# Mutating a helical minibinder against a Neobacillus niacini enzyme

The starting design was a 78-residue minibinder that laid two helices against an adenylyltransferase/cytidyltransferase family protein from Neobacillus niacini. Every structure and binding effect described here was computed, and none was measured.

Target sequence: MSVGFIGGKFLPLHLGHVHAIVQAASIVDELYVILSHSEKRDKELCLDTKMEYVSAPIRLDWLSQLTKDMPHVQVVSVEDDQGNDDYDWKEGARLIKEAIGKPIDYVFSSETNYTEIFVENYPSAKHYLIDPSRSNVNISATAIRKEGVHYHWSYLPDVVKPYFEEKLKADR

Starting binder: EDDDDDDDRRDRDREQLEEVIKILENWIKELLKRMKKDTDSPERERYAFNIKLLLKLLQSVIKYERERDEDDDDDEDR

Computed backbone of the complex, before any changes:
Amino acid sequence: MSVGFIGGKFLPLHLGHVHAIVQAASIVDELYVILSHSEKRDKELCLDTKMEYVSAPIRLDWLSQLTKDMPHVQVVSVEDDQGNDDYDWKEGARLIKEAIGKPIDYVFSSETNYTEIFVENYPSAKHYLIDPSRSNVNISATAIRKEGVHYHWSYLPDVVKPYFEEKLKADR
Amino acid sequence: EDDDDDDDRRDRDREQLEEVIKILENWIKELLKRMKKDTDSPERERYAFNIKLLLKLLQSVIKYERERDEDDDDDEDR
């Protein structure tokens, strides 16, 4: 019985994330989608952008609704209050391992930059790079925040859209 | 002024919507190919759940596209 995880901030959740989740979910018997969050760091990512901070409970709900019909997918939040400048990847891995509570066979990512970190901190796991070029989706959470959710509206899953529609009504 | 901006935004939204539909269709086609190769395995069940998720997303995007087309064609109903 293989166990894997894929982590992210999902700020906001978009079709690139959906692709990665679907690919990972097809490979392992049990997939953990880990929302790794820090209110301070996540608010900093939204400063001077066109998207306001979205709380971790809201993002967790998006992931839960997205995956509700996938019985082998577990959505778990992990609060990681470490700072950006002195980030300790070993501590981050310990928090994730504790939250999952069972051996991890696969660590999924879409970024080659994390390969050495994953080998060091998950030495018994296979590190699976999900190739974003095969998705044909050219979107990022950074671009959505910078350019605004309305600019990239079709790249937001349906579970995400109601939150931003209600924000527009409230801001009138 | 703002009239030109509205037309450009509408064109961008339509192109983006068409692109997303193609993307979702391609993902579903790829999973269907993998599922056909796996006859009686746990992987086949996982592909089925993934396809269900993607079909729900595709249905939602197509509904949104249809609603936009109906706003443009409001003359006659049967």
């Amino acid at each position: 019985m293989s166990v894997g995880f894929i982590g992210g901030k999902f700020l906001p959740l978009h079709l690139g994330h959906v692709h990665a989740i679907v690919q990972a979910a097809s490979i392992v018997d049990e997939l953990y989608v880990i929302l790794s969050h820090s209110e301070k760091r996540d608010k900093e990512l939204c400063l001077d952008t066109k998207m306001e901070y979205v709380s971790a409970p809201i993002r967790l709900d998006w992931l839960s609704q997205l995956t509700k019909d996938m019985p082998h997918v577990q959505v778990v939040s992990v609060e990681d209050d470490q700072g950006n400048d002195d980030y300790d990847w070993k501590e981050g891995a310990r928090l994730i391992k504790e939250a999952i509570g069972k051996p991890i066979d696969y660590v999924f990512s879409s970024e080659t930059n994390y390969t050495e970190i994953f080998v060091e901190n998950y030495p018994s796991a296979k590190h699976y790079l999900i190739d974003p070029s095969r998705s044909n989706v050219n979107i990022s959470a950074t671009a959505i925040r910078k350019e605004g959710v309305h600019y990239h509206w079709s790249y937001l899953p349906d579970v995400v859209k109601p939150y931003f529609e209600e924000k527009l009504k409230a801001d009138r | 002024e703002d009239d030109d901006d509205d037309d450009d935004r509408r064109d961008r939204d339509r192109e983006q919507l068409e692109e997303v539909i193609k993307i979702l269709e391609n993902w579903i086609k790829e999973l269907l190919k993998r599922m056909k190769k796996d006859t009686d395995s746990p992987e086949r069940e996982r592909y089925a759940f993934n396809i269900k998720l993607l079909l729900k997303l595709l249905q939602s995007v197509i509904k949104y596209e249809r609603e936009r087309d109906e706003d443009d064609d409001d003359d006659e109903d049967r």

On the binder's first helix, Arg12, Gln16, Glu19 and Val20 met the target's stretch from Tyr151 to Tyr155, while Ile23 and Trp27 lay by target Val137. The second helix ran from binder Arg46, paired with target Asp29, past Asn50 and Leu53 to Ser60, which rested on target Asp158. Each trial mutated the best design so far, called the current lead.

## Trial 1: Asp3Ile

Binder Asp3, at the acidic start of the first helix, had no stable contact with the target. The model suggested that Asp3Ile left affinity about where it was, and the starting design remained the lead.

Isoleucine found no partner either. Binder Arg34 came near the similarly charged target Arg134, with no evident cost. Position 3 was probably too remote for its chemistry to matter.

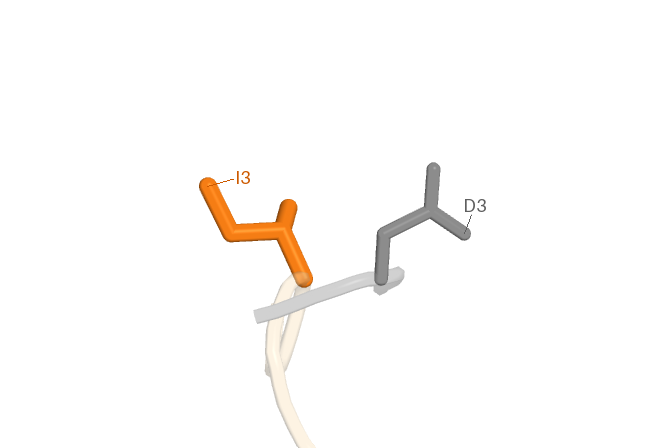
Asp3Ile with the old binder overlaid on the new pose, the old side chain in gray and the new in orange; target residues, blue in these close-ups, are too distant to appear. The close-ups each come from a single predicted structure, whose polar contacts are dashed; the text goes by what most predictions agree on, which may be fewer bonds.

## Trial 2: Asn50Arg

Asn50, on the binder's second helix, lay against target Val22 and hydrogen-bonded to its backbone. For the binder carrying Asn50Arg, predicted association was strongly disfavored relative to the current lead, and the mutation was dropped.

The variant could not be placed reliably on the target. A short amide can reach a nearby backbone while fitting between helices, and the long, charged arginine may have lacked room.

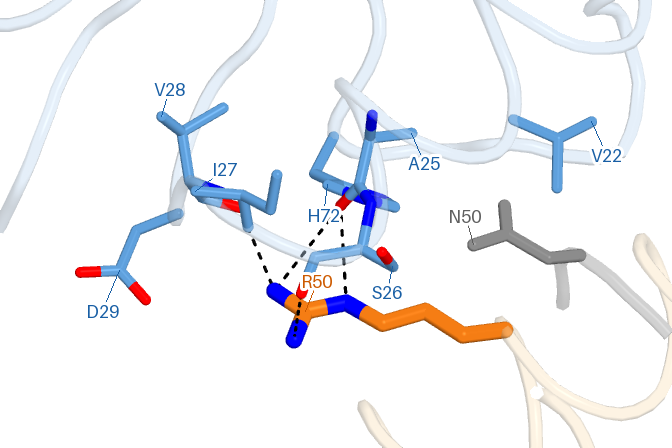
Asn50Arg with target Val22, Ser26 and Asp29 among the surrounding residues.

## Trial 3: Arg46Asn, Phe49Ile and Leu54Phe

All three mutations fell on the second helix. Arg46 formed a salt bridge with target Asp29, hydrogen-bonded to the backbones of Ser26 and Val28, and lay against Val28 and His72. Binder Phe49 touched target Pro71, and binder Leu54 touched target Val22. In this variant, modelled recognition of the target was much poorer, so the lead stood.

No dependable pose emerged. Asparagine lacks arginine's reach and charge, making position 46 a suspect, but the two reshaped hydrophobic side chains could also have been responsible.

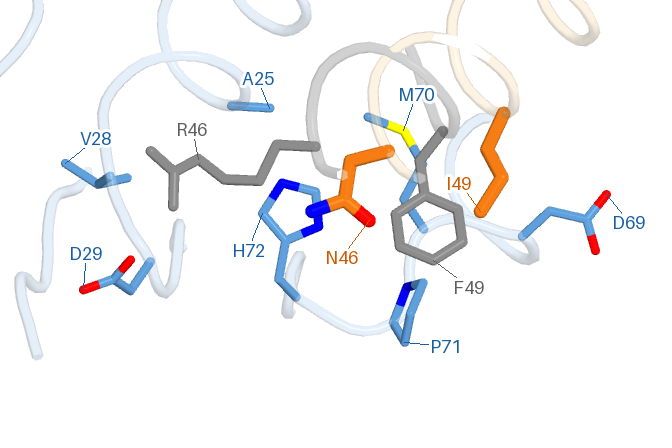
Arg46Asn and Phe49Ile overlaid on the earlier design's pose, near target Val28, Asp29, Pro71 and His72.

## Trial 4: Trp27Tyr

Trp27, on the binder's first helix, covered target Leu15, His19, Ser135 and Val137 and hydrogen-bonded to the Ser135 backbone. From the prediction, it seemed that the Trp27Tyr variant bound far less strongly than the current lead, and it was set aside.

Its position on the target was uncertain. Tyrosine is also aromatic and can donate a hydrogen bond, but its single ring probably could not cover the same patch as the broad indole.

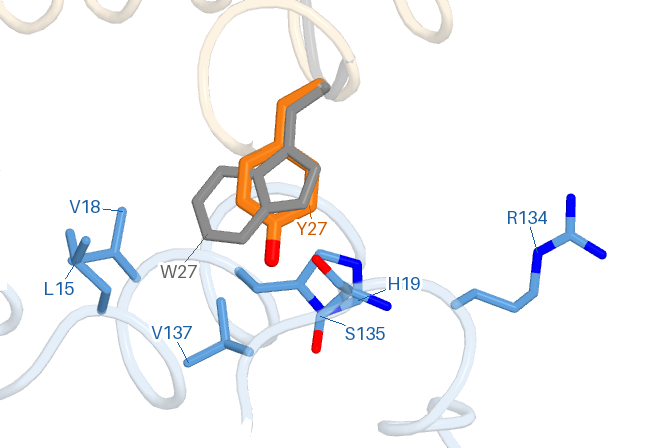
Trp27Tyr overlaid on the earlier design's pose, beside target Leu15, His19, Ser135 and Val137.

## Trial 5: Leu17Val

Leu17, on the binder's first helix, only grazed target Ser154. With Leu17Val in place, affinity was expected to rise, and this variant became the current lead.

Valine made the same glancing contact, so the interface did not explain the gain. The smaller side chain may have subtly changed how the binder's helices settled together.

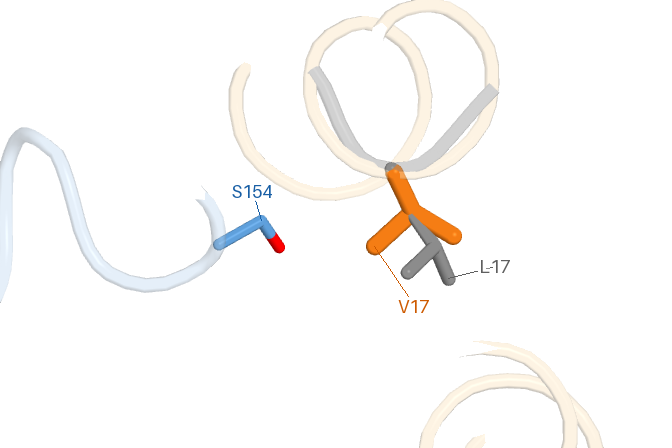
Leu17Val beside target Ser154.

## Trial 6: Val20Ala

Binder Val20, a turn further along, nestled against target Leu15, Ser154 and Tyr155. The model suggested that Val20Ala left affinity far lower than before, and the lead kept its valine.

Alanine only brushed Leu15 and Ser154 and no longer reached Tyr155. Binder Gln16 also lost its packing on Ser154 and its hydrogen bond to that residue's backbone. Removing two methyl groups apparently left a gap and loosened the neighboring contacts.

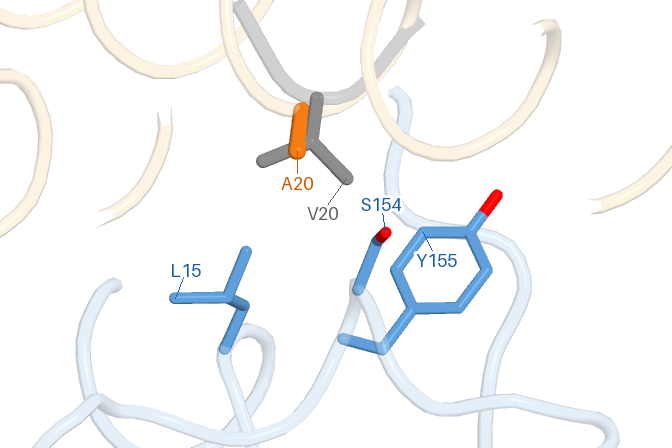
Val20Ala with target Leu15, Ser154 and Tyr155.

## Trial 7: Arg12Trp, Glu19Tyr and Tyr64Ala

On the first helix, Arg12 lay against target Tyr151, and Glu19 hydrogen-bonded to target Tyr155. On the second, Tyr64 rested on target Trp153. For the binder carrying all three mutations, computed association was heavily disfavored relative to the current lead, and none was kept.

The model gave no trustworthy arrangement of the complex. Adding two bulky rings and removing another altered several contacts with one stretch of the target, so the loss could not be assigned to any one mutation.

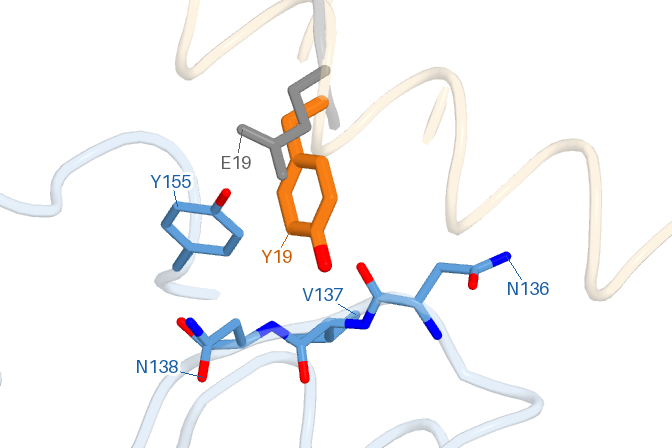
Glu19Tyr overlaid on the earlier design's pose, near target Asn136, Val137, Asn138 and Tyr155.

## Trial 8: Val20Thr

This trial returned to binder Val20 and its seat among target Leu15, Ser154 and Tyr155. In the Val20Thr variant, predicted recognition was much poorer, and valine stayed.

Threonine hydrogen-bonded to Ser154 but lost valine's packing. It has nearly the same shape, with a hydroxyl replacing one methyl. Together with the alanine result, this suggested that the site needed both valine's bulk and its nonpolar surface.

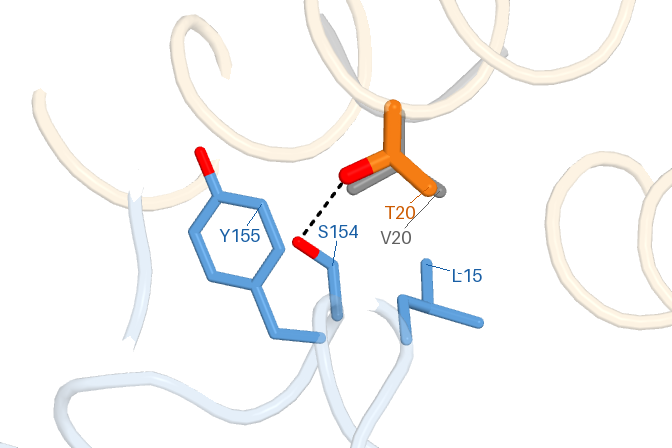
Val20Thr with target Leu15, Ser154 and Tyr155.

## Trial 9: Glu76Asn

Glu76 sat in the binder's acidic tail, with no lasting target contact. The Glu76Asn variant seemed, in the model, to bind about as strongly as the current lead, which was retained.

Asparagine also stayed clear of the target, which probably explained the indifference. Elsewhere, binder Phe49 picked up target Met70, while binder Leu54 slipped off target Val22.

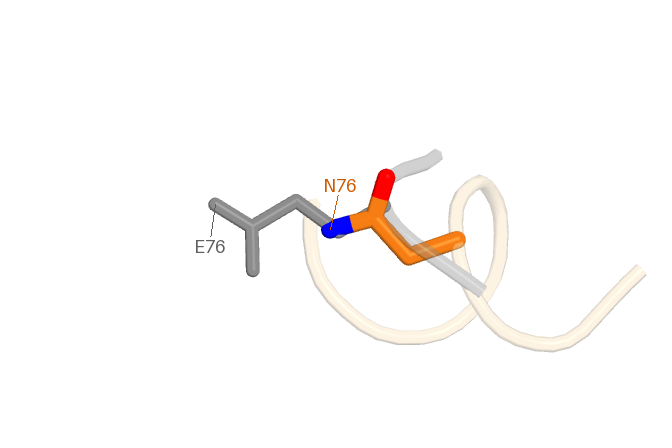
Glu76Asn, with no target residue near enough to be drawn.

## Trial 10: Leu53Tyr

Leu53, on the binder's second helix, packed against target Leu66 and Met70. With Leu53Tyr, affinity was expected to fall sharply, and the mutation was discarded.

The variant had no convincing pose. Leucine suited these nonpolar neighbors, whereas tyrosine's longer, rigid ring may have crowded them or buried its hydroxyl without a partner.

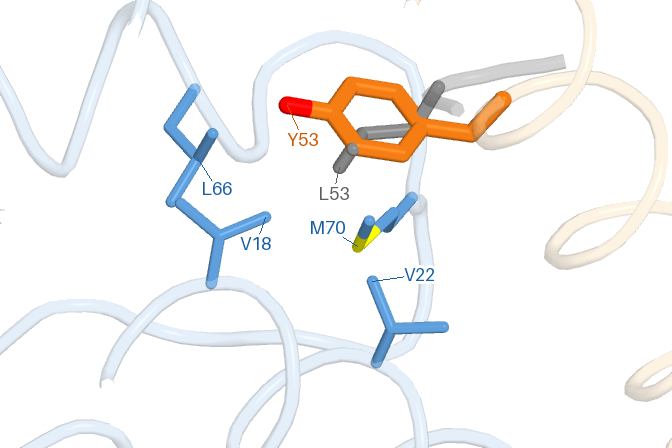
Leu53Tyr among target Val18, Val22, Leu66 and Met70.

## Trial 11: Trp27Gln, Arg34Tyr and Lys56Asn

Binder Trp27 covered the patch around target Leu15 and His19, and binder Arg34 hydrogen-bonded to target Gln23. On the second helix, Lys56 formed a salt bridge with target Asp69 while lying near the positive target Lys68. The model suggested that the three mutations left affinity far lower than before, so the lead was unchanged.

Again the binder could not be placed with confidence. Losing the indole was a plausible cause, given Trp27Tyr, though the other two mutations could have contributed.

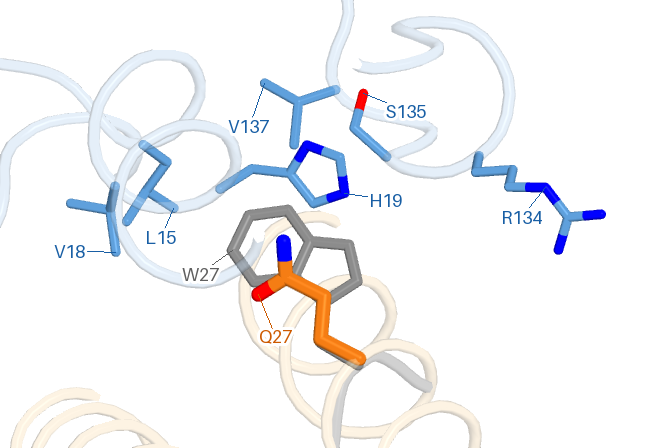
Trp27Gln overlaid on the earlier design's pose, beside target Leu15, His19, Ser135 and Val137.

## Trial 12: Glu19Asp, Lys22Arg and Phe49Tyr

Binder Glu19 hydrogen-bonded to target Tyr155, nearby Lys22 had no regular partner, and Phe49 lay on target Pro71. For the binder carrying these mutations, predicted association was on par with the current lead, and they were not carried forward.

Asp19 kept the hydrogen bond, Arg22 stayed free of the target, and Tyr49 touched both Met70 and Pro71. Binder Gln16 lost its packing on target Ser154. Each swap preserved the side chain's basic character, which likely explained why the set was tolerated.

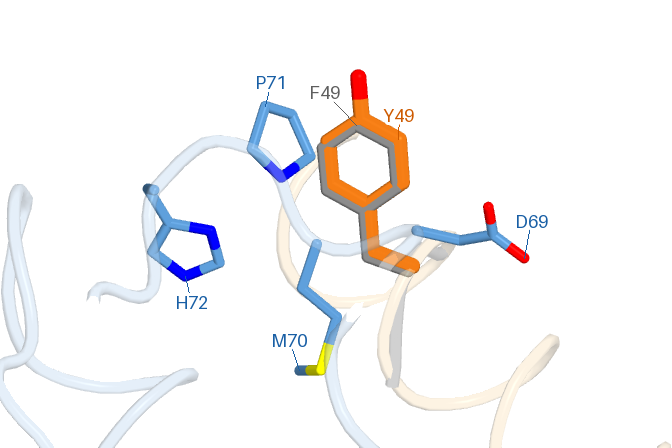
Phe49Tyr with target Asp69, Met70, Pro71 and His72.

## Trial 13: Trp27Thr

This mutation replaced only binder Trp27, the ring spanning target Leu15, His19, Ser135 and Val137. In the Trp27Thr variant, computed recognition was far poorer, and tryptophan stayed.

Threonine reached only His19. Binder Ile23 also lost target Asn136, and binder Arg46 lost its hold on target Ser26. A new hydrogen bond from binder Ser60 to target Asp158 did not compensate. Like tyrosine and glutamine, threonine probably offered too little surface for this patch.

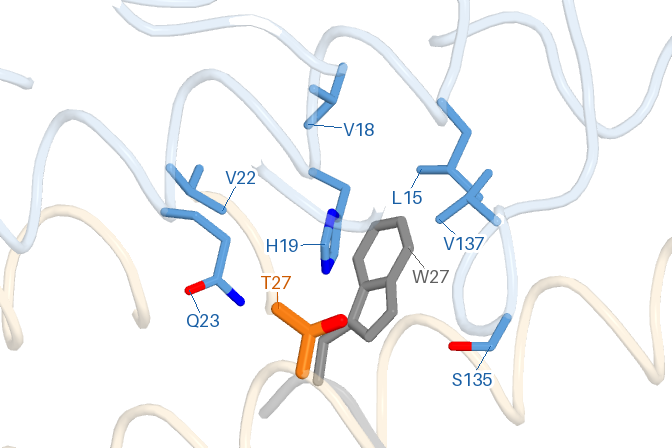
Trp27Thr with target residues including Leu15, His19, Ser135 and Val137.

## Trial 14: Arg12His, Lys56Arg and Ser60Asp

Binder Arg12 lay against target Tyr151, Lys56 paired with target Asp69 near Lys68, and Ser60 touched target Asp158. The triple variant seemed, by prediction, to bind more strongly than the current lead and took its place, with Val17 still included.

His12 kept the Tyr151 contact and added a hydrogen bond to its backbone. Arg56, still near Lys68, formed its salt bridge with Asp158 instead and hydrogen-bonded to the backbone of target Leu66. Asp60 stayed against Asp158 and paired with target Lys161. Binder Leu57 also gained Asp158, while Ile23 lost target Asn136 and Leu53 lost target Met70.

Positions 56 and 60 now offered opposite charges to Asp158 and Lys161. That complementarity may have helped, but no variant separated it from the effect of His12.

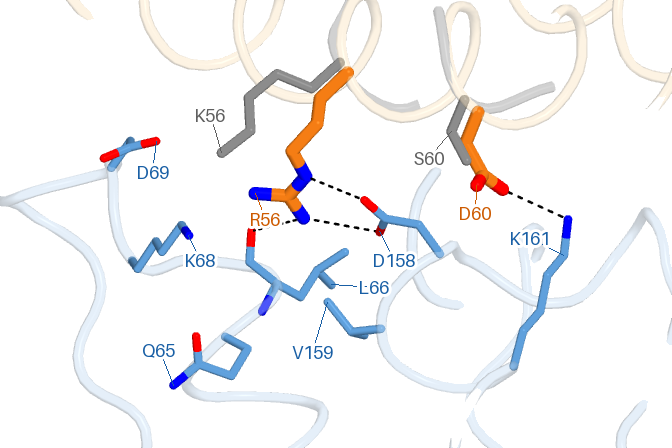
Lys56Arg and Ser60Asp with target Leu66, Lys68, Asp69, Asp158 and Lys161 among the residues drawn.

## Trial 15: Val61Lys

Val61, on the binder's second helix, made only faint contact with target Ser154. With Val61Lys, affinity was expected to hold steady, and the lead stayed as it was.

Lysine lay against Ser154 and hydrogen-bonded to the backbones of target Ser154 and Leu156, and binder Val17 settled onto Ser154 too. However, the new charge sat near target Lys161, and binder Arg56 lost its bond to target Leu66. The gains and costs may have cancelled.

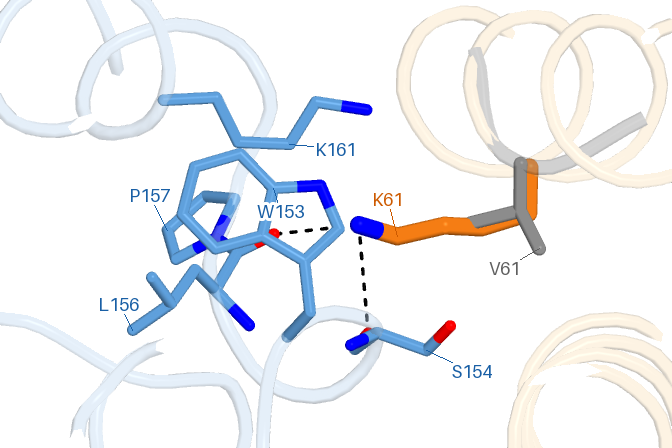
Val61Lys near target Ser154, Leu156 and Lys161.

## Trial 16: Phe49Arg

Binder Phe49 still rested on target Pro71. The model suggested that Phe49Arg left affinity roughly unchanged, and the mutation was not adopted.

Arginine lay along both Met70 and Pro71, while binder Arg56 again lost its hydrogen bond to target Leu66. Since tyrosine had also been tolerated here, the site was probably open enough to accept varied large side chains.

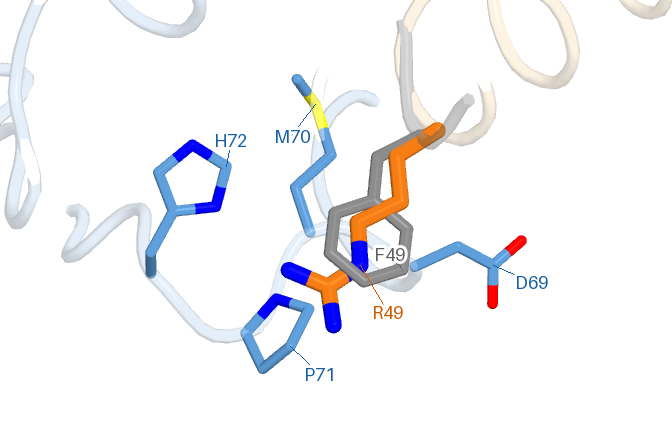
Phe49Arg with target Asp69, Met70, Pro71 and His72.

## The final design

The best design overall came from trial 14 and carried Arg12His, Leu17Val, Lys56Arg and Ser60Asp. It was predicted to bind far better than the starting design, with a confidently modelled interface.

Final binder: EDDDDDDDRRDHDREQVEEVIKILENWIKELLKRMKKDTDSPERERYAFNIKLLLRLLQDVIKYERERDEDDDDDEDR

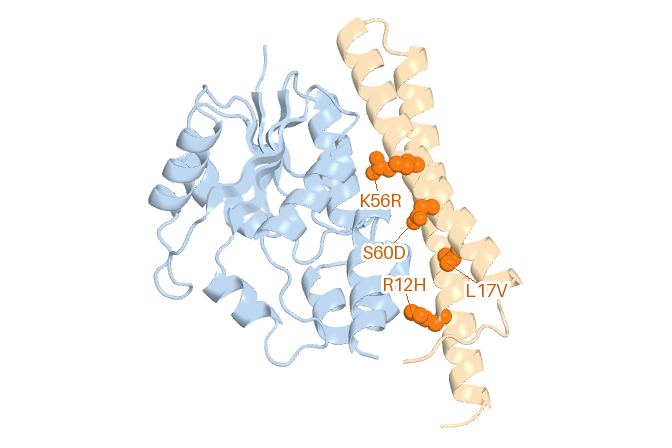
The final complex, with the target in pale blue, the binder in pale orange and the side chains that differ from the start as orange spheres.

## What this target wants from a binder

On the first helix, the predictions favored tryptophan at position 27, spread over target Leu15, His19 and Val137, and nonpolar valine at 20, against target Leu15, Ser154 and Tyr155. Smaller or more polar replacements fared badly at both. Valine was preferred to leucine at 17, for no visible reason. Binder Gln16 supplied hydrogen bonds to the target backbone around Tyr151 to Ser154, though it was never mutated, and either acidic side chain at 19 could reach target Tyr155.

On the second helix, the predictions favored compact asparagine over arginine at 50, beside target Val22, and leucine over tyrosine at 53, beside target Leu66. Binder Arg46 held target Asp29 and the nearby backbone, but was never tested alone. Arginine at 56 and aspartate at 60, facing target Asp158 and Lys161, were favored as a set with histidine at 12.

Position 49 accepted other large side chains, and mutations at 3, 61 and 76 made little predicted difference. The clearest things to avoid were trimming positions 20 and 27, making 20 polar, and adding bulk at 50 or 53.